The target is a TcmI family type II polyketide cyclase from an unclassified Streptomyces: MQYTLIVARMDPQDTDRVADIWAESDATDLPHLVGVQHRRLFQYQGLYFQLIGSEERIGDRIEEVRGHELFQDVNEKLKPHIGAYDPQTWHSPADAMAKEFYSWNA

The starting nanobody, numbered sequentially along its chain, is: QVQLVESGGGLVQAGGSLRLSCAASGSTSSVNIYGWYRQAPGKERELVAAIETGGPRTYYADSVKGRFTISRDNAKNTVYLQMNSLKPEDTAVYYCAALAFAFFTEYWGQGTQVTVSS

Folding the sequences together gives this model.
């Protein structure tokens, strides 16, 4: 199981709308096309956290689907609600992704 | 698939101005933020300026505030960086980047050289 944690900014008032957008997207083929098995969304004081579980790294699958209508649709619907949380400190956009530094499994 | 092509780089005297352009094509409706980054030889790539597509926010590195302005022409799918009061330390390859937040997908241009002579 591979985990990806994305950190972004989101207005706390938008949690229901963002949840609806992802629920609609997860009901399509998109999670299968990307290889997503688990998705959890968290909000804390204006921060948005997306935890994605997959058996393989999703980056390679994303390269294959980034032109797909379903991929474009979810990104377009999220656009008014999700923004960069602190891009001034980034050396690249990838710095919005959390760095895993420990894992443990029972 | 988002393709980014930069233009407008070149050689300029200190104190001069340049305007960089980044033409975006392909599935640009999915892009949440456009940014300009720069990398000087032997240094890490750093953010210069960024602009959100879904809201009014812009971001600037402290080293360029008041001198550089990022803007966007939605009709042309083009992002601009107006660089004024250029200094030799602004010499770098400037890259346009785009980010879609749903799956944190980034796209990069090939870069354009800016050289500021003293």
């Amino acid at each position: 199981m591979q985990y990806t944690l994305i950190v972004a900014r989101m207005d706390p008032q938008d949690t229901d709308r963002v949840a609806d957008i992802w629920a609609e997207s997860d009901a399509t083929d998109l999670p299968h096309l990307v290889g997503v098995q688990h998705r959890r969304l968290f909000q804390y004081q204006g921060l948005y956290f997306q935890l994605i579980g997959s058996e393989e790294r999703i980056g390679d699958r994303i390269e294959e689907v980034r032109g797909h209508e379903l991929f474009q649709d979810v990104n377009e619907k999220l656009k008014p609600h999700i923004g960069a949380y602190d891009p001034q400190t980034w050396h690249s956009p990838a710095d919005a992704m959390a760095k895993e530094f420990y894992s443990w499994n029972a | 698939q988002v393709q980014l092509v930069e233009s407008g780089g070149g050689l300029v005297q200190a104190g001069g101005s340049l305007r960089l352009s980044c033409a975006a094509s392909g599935s640009t409706s999915s892009v949440n933020i456009y940014g300009w980054y720069r990398q000087a030889p032997g240094k890490e790539r750093e953010l210069v300026a960024a602009i959100e597509t879904g809201g009014p926010r812009t971001y600037y590195a402290d080293s360029v505030k008041g001198r550089f302005t990022i803007s966007r022409d939605n009709a042309k799918n083009t992002v601009y960086l107006q660089m004024n009061s250029l200094k030799p330390e602004d010499t770098a390859v400037y890259y346009c980047a785009a980010l879609a937040f749903a799956f944190f997908t980034e796209y990069w241009g090939q870069g354009t050289q800016v050289t500021v002579s003293s």

All structures and effects on binding described here are computed predictions, and none has been measured.

## Design 1: I33M and L99F

The binder's I33, in CDR1, only grazes target A84, while L99 in CDR3 rests against target P93. Together, I33M and L99F are predicted to improve binding, and this design becomes the parent sequence. M33 reaches both A84 and W90 on the target, and F99 stays against P93. The larger hydrophobic side chains probably fill the interface better, though either could be responsible.

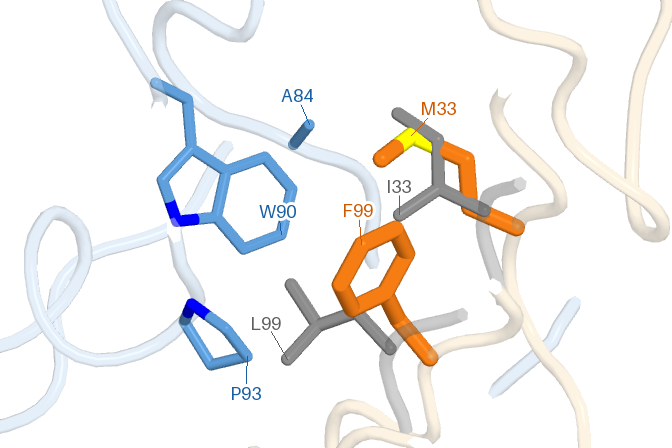
L99F and I33M near target A84, W90 and P93, with old side chains in gray, new ones in orange and target residues in blue. In every panel, a dashed line is a polar contact in that particular model; some don't hold up in repeat predictions, and the text doesn't count them.

## Design 2: F99W, F103I and F104M

These substitutions change three CDR3 phenylalanines. F99 touches target P93, F103 sits in a pocket of target W22, V34, I52, I62 and F71, and F104 meets target I6, W90, P93 and A96. Predicted affinity is far lower, and the parent sequence stays. No reliable pose emerges. All three replacements are hydrophobic, so shape likely matters as well as greasiness.

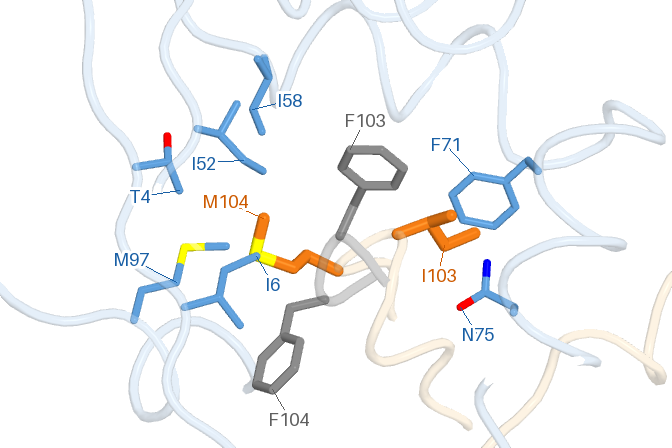
F103I and F104M laid onto the parent's pose, near target I6, I52, F71 and M97.

## Design 3: A102S and F103R

The binder's A102 touches target W22 and hydrogen-bonds through its backbone to target Q50 and N75, next to F103 in its pocket. With A102S and F103R, the design ranks far lower and is dropped. Its pose is too uncertain to read. Burying a charged arginine among nonpolar residues is a plausible cause, but the serine may contribute.

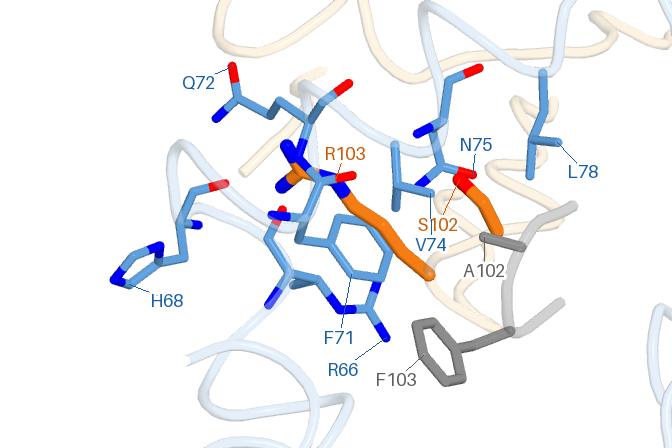
F103R and A102S laid onto the parent's pose, near target R66, F71 and N75.

## Design 4: S29G, F103W and F104N

In CDR1, the backbone of S29 bonds to target K79, while F103 and F104 hold their hydrophobic sites. Combining S29G, F103W and F104N is predicted to impair binding, so the parent is kept. G29 preserves the backbone bond, and W103 extends to target L30, V36 and I58. N104 touches only target I6 and M97, and its polar amide on this nonpolar patch may outweigh any benefit from the tryptophan.

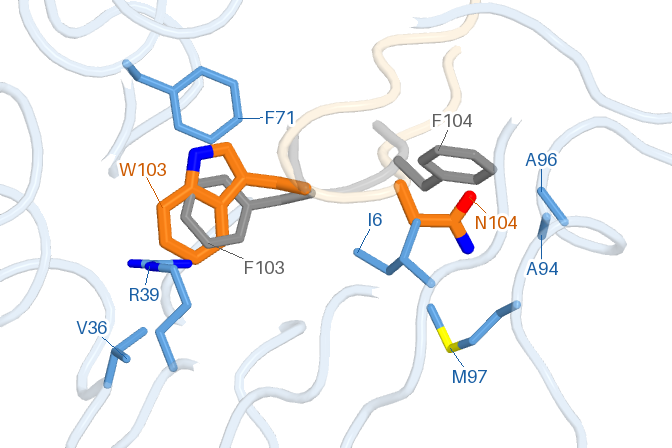
F103W and F104N among target I6, V36, F71 and M97.

## Design 5: Y107D

Y107, at the end of CDR3, lies against target R66. Y107D ranks higher and becomes the parent sequence. The aspartate forms a salt bridge with R66, so charge pairing is the likely source of the gain. Elsewhere, binder S27 and E44 pick up hydrogen bonds to target Q72 and H91.

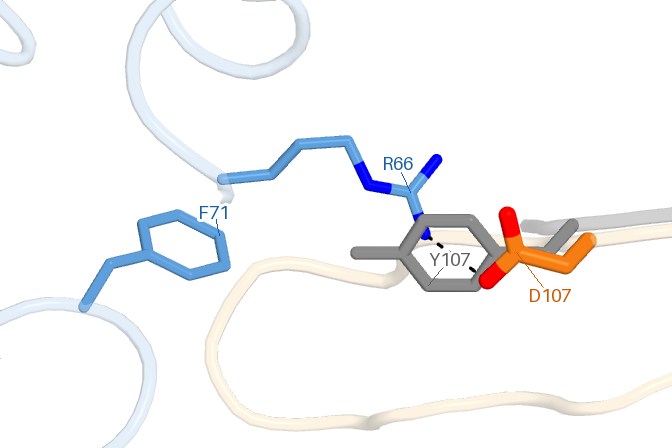
Y107D beside target R66 and F71.

## Design 6: A100V

The binder's A100, in CDR3, touches N75 on a target helix. Predicted affinity is lower with A100V, which is not kept. Valine meets the same residue, and the bond from binder E44 to target H91 disappears. A branched side chain might sit awkwardly in this loop, but the contacts give no clear explanation.

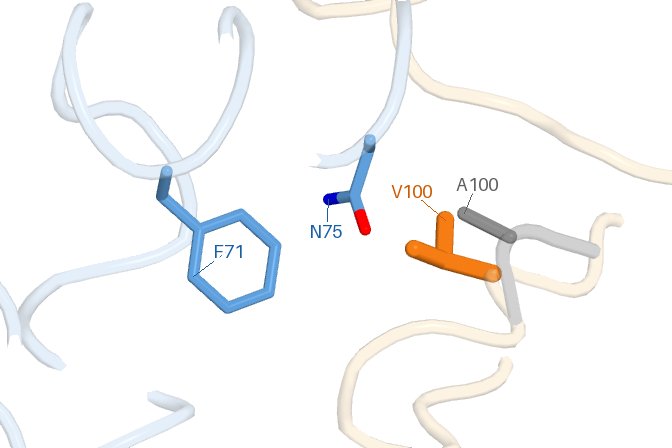
A100V near target F71 and N75.

## Design 7: S27N, A100L and D107N

In the parent, S27 hydrogen-bonds to target Q72, A100 touches target N75, and D107 pairs with target R66. The combination of S27N, A100L and D107N ranks lower and is set aside. L100 adds contact with target F71, but N27 merely rests on Q72, and N107 offers R66 only a neutral hydrogen bond. Weaker polar pairing or extra bulk at 100 could account for the drop.

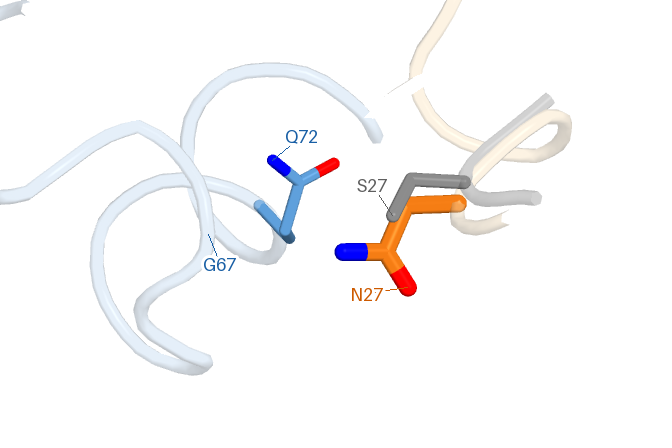
S27N near target G67 and Q72.

## Design 8: S30A and F101L

The binder's S30 touches target N75, and F101 spreads over target I82, G83, A84 and W90. With S30A and F101L, predicted binding is essentially unchanged, and the parent stays. A30 meets target Q72 as well as N75, while L101 retains only I82 and G83. Leucine may be an adequate stand-in here, or a gain and a loss may cancel.

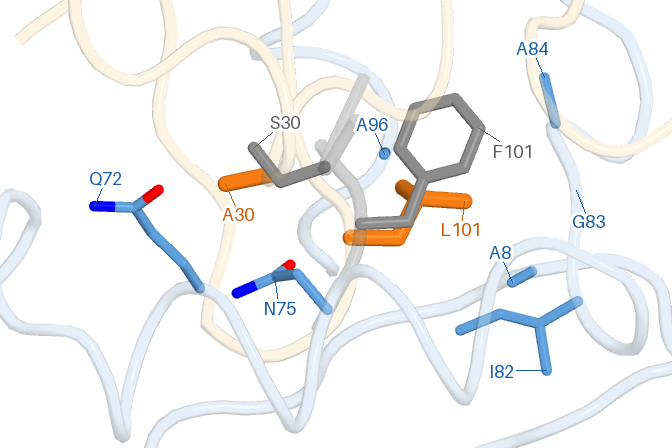
F101L and S30A with target Q72, N75, I82, G83 and A84.

## Design 9: F99P and F104Y

Both F99 and F104 lean on target P93, and F104 also contacts target I6, A96 and M97. F99P with F104Y is predicted to impair binding severely, so neither is kept. P99 has no stable contact with the target, and Y104 shifts to target A94 and M97, away from I6. Proline may distort the base of CDR3, and the tyrosine hydroxyl may suit the nonpolar patch poorly.

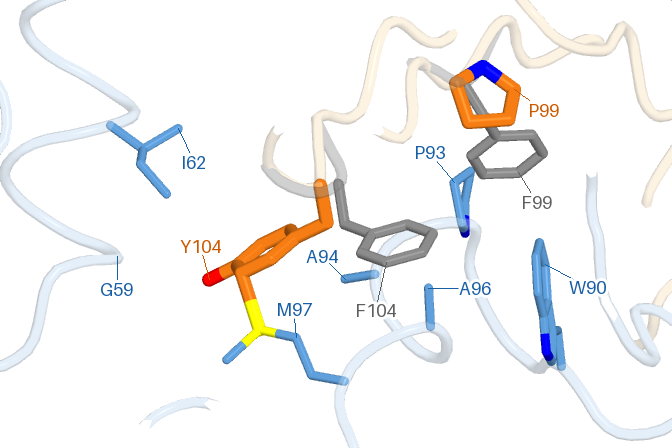
F104Y and F99P near target W90, P93, A94 and M97.

## Design 10: S30Y, F103W and F104P

S30 sits against target N75, F103 occupies the hydrophobic pocket, and F104 covers the patch around target I6 and P93. Predicted affinity is higher with S30Y, F103W and F104P, and all three enter the parent sequence.

Y30 lies along target Q72, N75 and E76. W103 adds target I6, V36 and I58 to its pocket contacts and bonds to N75 through its backbone, while P104 keeps target I6, P93 and A96. Tryptophan also appears in design 4, which ranks lower, so its company seems to matter. Compact, nonpolar proline may be a better neighbor than asparagine, though no single substitution can take the credit.

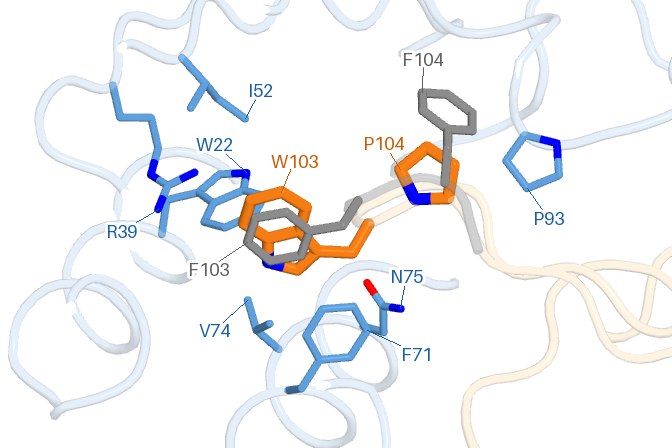
F103W and F104P among target W22, I52, F71, N75 and P93.

## Design 11: S27Y, F101N and P104Y

Here S27 bonds to target Q72, F101 covers target I82 to A84 and W90, and P104 touches target I6, P93 and A96. Introducing S27Y, F101N and P104Y gives a design that ranks far lower and is discarded. Y27 and N101 make only faint contacts, and Y104 again leaves I6, settling on target P93 and M97. Lost hydrophobic packing at two CDR3 positions is a likely contributor.

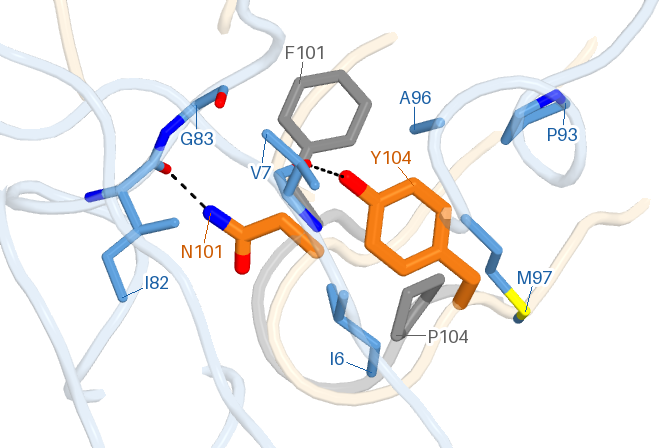
P104Y and F101N near target I6, I82, G83, P93 and M97.

## Design 12: S29N and A100V

The binder's S29 now hydrogen-bonds to target E76 as well as K79, and A100 just brushes target N75. Predicted affinity falls sharply with S29N and A100V, leaving the parent in place. N29 still touches E76 but loses that hydrogen bond, and V100 presses on N75. Binder F101 and A102 lose contact with target I82 and N75, respectively, hinting that valine disturbs its CDR3 neighbors.

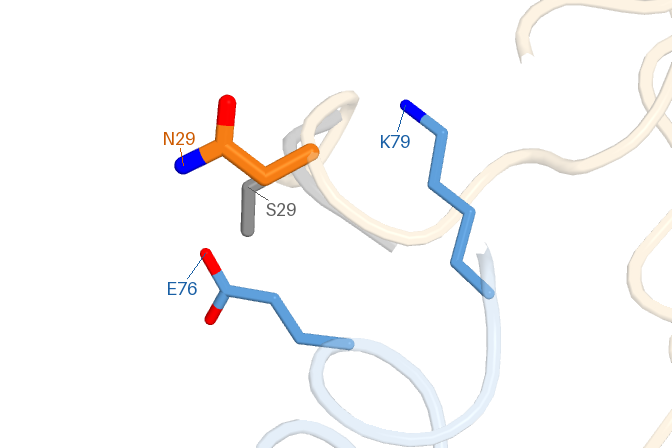
S29N beside target E76 and K79.

## Design 13: A100V and D107Y

A100 has only a light contact with target N75, whereas D107 holds the salt bridge to target R66. A100V with D107Y ranks about level with the parent, which is retained. V100 touches N75, and Y107 lies against R66 while hydrogen-bonding to its backbone. That pairing may make up for the missing charge, so the salt bridge does not appear indispensable in this setting.

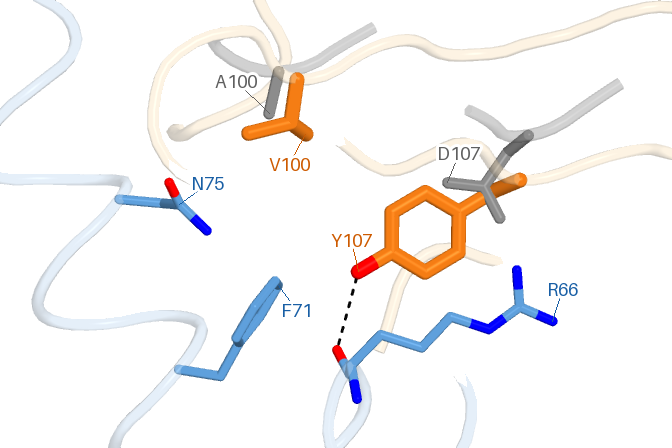
D107Y and A100V with target R66, F71 and N75.

## Design 14: F101V and D107M

The ring of F101 spans target I82, G83, A84 and W90, and D107 pairs with target R66. F101V and D107M together are predicted to impair binding greatly and are dropped. V101 falls short of W90, and M107 touches R66 with neither a salt bridge nor a hydrogen bond. Binder Y37 loses its packing against W90 too. Either substitution, or both, could explain the decline.

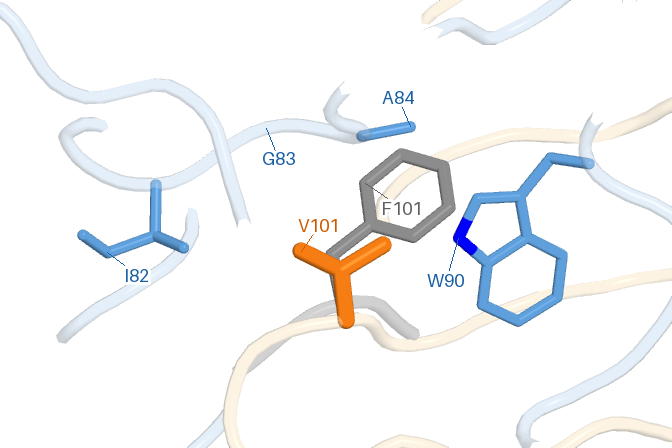
F101V near target I82, G83, A84 and W90.

## Design 15: S29N

S29, with its bonds to target E76 and K79, now changes alone. S29N leaves predicted affinity about the same, and the parent stays. Asparagine gives up the hydrogen bond to E76 but keeps the backbone bond to K79. The E76 bond therefore seems expendable, which points to A100V, or the combination, as the problem in design 12.

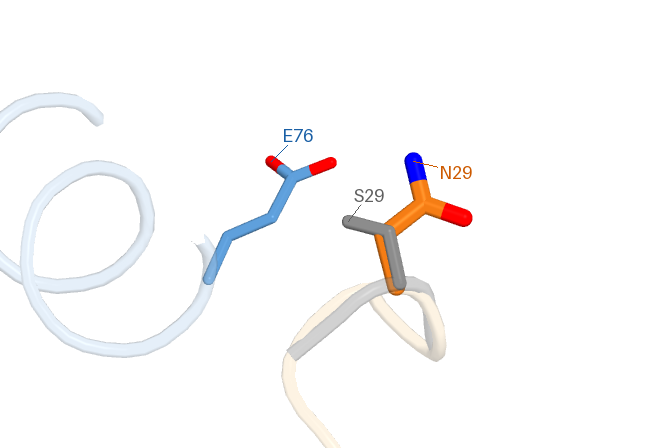
S29N next to target E76.

## Design 16: A100V

A100, at the fringe of target N75, is the only residue changed in the current parent. A100V ranks lower and is not adopted. Valine makes firmer contact with N75, but binder A102 loses that residue and P104 loses target A96. Together with design 6, this suggests that extra bulk here unsettles the loop.

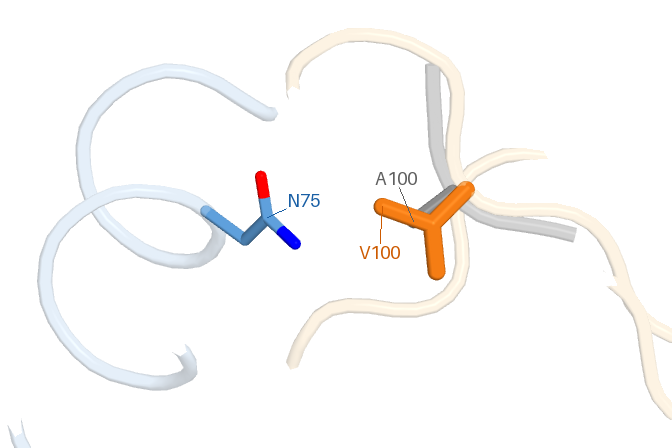
A100V next to target N75.

## Design 17: S29Y and N32Y

In CDR1, S29 bonds to target E76 and K79, and N32 to the backbone of target K79 and I82. S29Y with N32Y makes little difference to predicted binding, so the parent remains. Y29 adds a hydrogen bond to target Q72, and Y32 spreads across target N75, L78, K79 and I82. Meanwhile, binder F101 and A102 lose I82 and N75, respectively, so CDR1 may be gaining at the expense of CDR3.

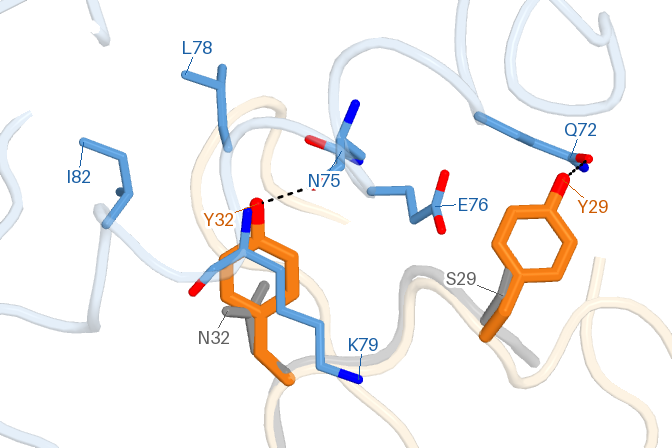
N32Y and S29Y along target Q72, N75, E76, L78, K79 and I82.

## Design 18: S29N and G54I

S29 contacts target E76 and K79, while G54 in CDR2 has no lasting contact with the target. S29N with G54I is predicted to improve binding, giving a new parent sequence. N29 behaves as before, and I54 settles against target K79 and P80. Because S29N alone is neutral on the same parent, the gain probably comes from isoleucine covering the proline ring and the nonpolar part of the lysine.

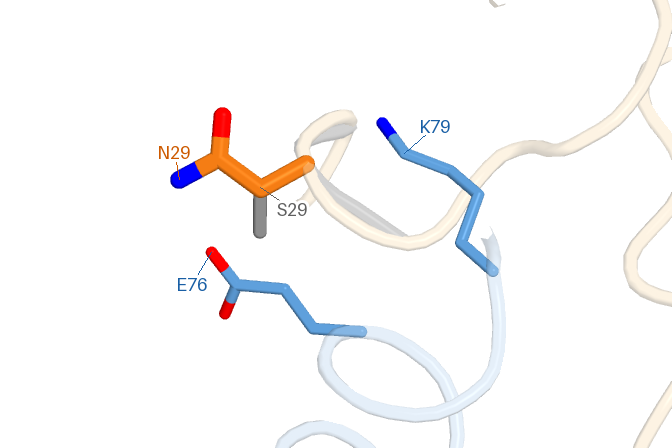
S29N with target E76 and K79.

## Design 19: N29G and E106Q

The binder's N29 touches target E76 and bonds through its backbone to K79. E106 makes a backbone bond to target R66 and touches P93. Predicted affinity holds steady with N29G and E106Q, and the parent is kept. G29 loses E76 and Q106 adds target S92, but both backbone bonds survive, which probably explains the tolerance.

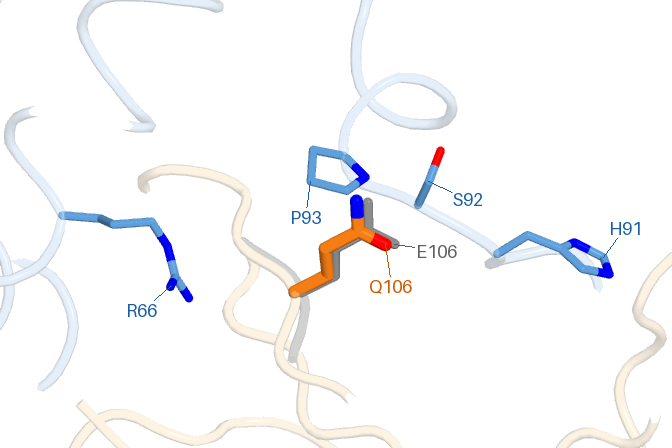
E106Q near target R66, H91, S92 and P93.

## What this target wants from a binder

The best sequence overall is design 18, which ranks far above the start and has a confidently modelled interface. It carries S29N, S30Y, I33M, G54I, L99F, F103W, F104P and Y107D: QVQLVESGGGLVQAGGSLRLSCAASGSTNYVNMYGWYRQAPGKERELVAAIETIGPRTYYADSVKGRFTISRDNAKNTVYLQMNSLKPEDTAVYYCAAFAFAWPTEDWGQGTQVTVSS

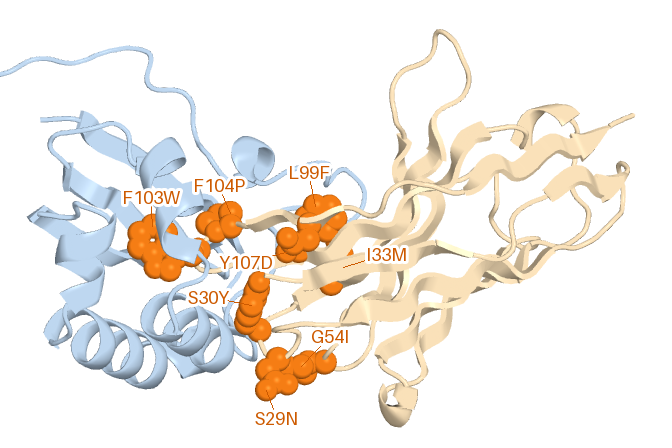
The final complex, with the target in pale blue, the binder in pale orange and side chains that differ from the start as orange spheres.

The predictions favor a hydrophobic CDR3 built around a large aromatic residue at 103. Tryptophan there fills the pocket lined by target I6, W22, V34, V36, I52, I58, I62 and F71. Beside it, position 104 suits proline or phenylalanine against target I6, P93 and A96. Phenylalanines at 99 and 101 cover target W90, H91 and the I82 to A84 loop, with leucine apparently tolerated at 101. Position 100 does best as alanine.

Around this core, the predictions favor aspartate at 107 facing target R66, though tyrosine can serve in one combination, and isoleucine at 54 against target K79 and P80. Y30 and M33 add packing, each as part of a favorable group of substitutions. Position 29 is permissive, probably because it bonds through its backbone.

The choices to avoid are those seen in lower-ranking designs, mostly in combination: arginine or isoleucine at 103, asparagine, tyrosine or methionine at 104, asparagine or valine at 101, proline or tryptophan at 99, asparagine or methionine at 107, and added bulk at 27 or 100. Extra contacts alone do not reliably raise predicted affinity, especially when CDR3 gives up packing in exchange.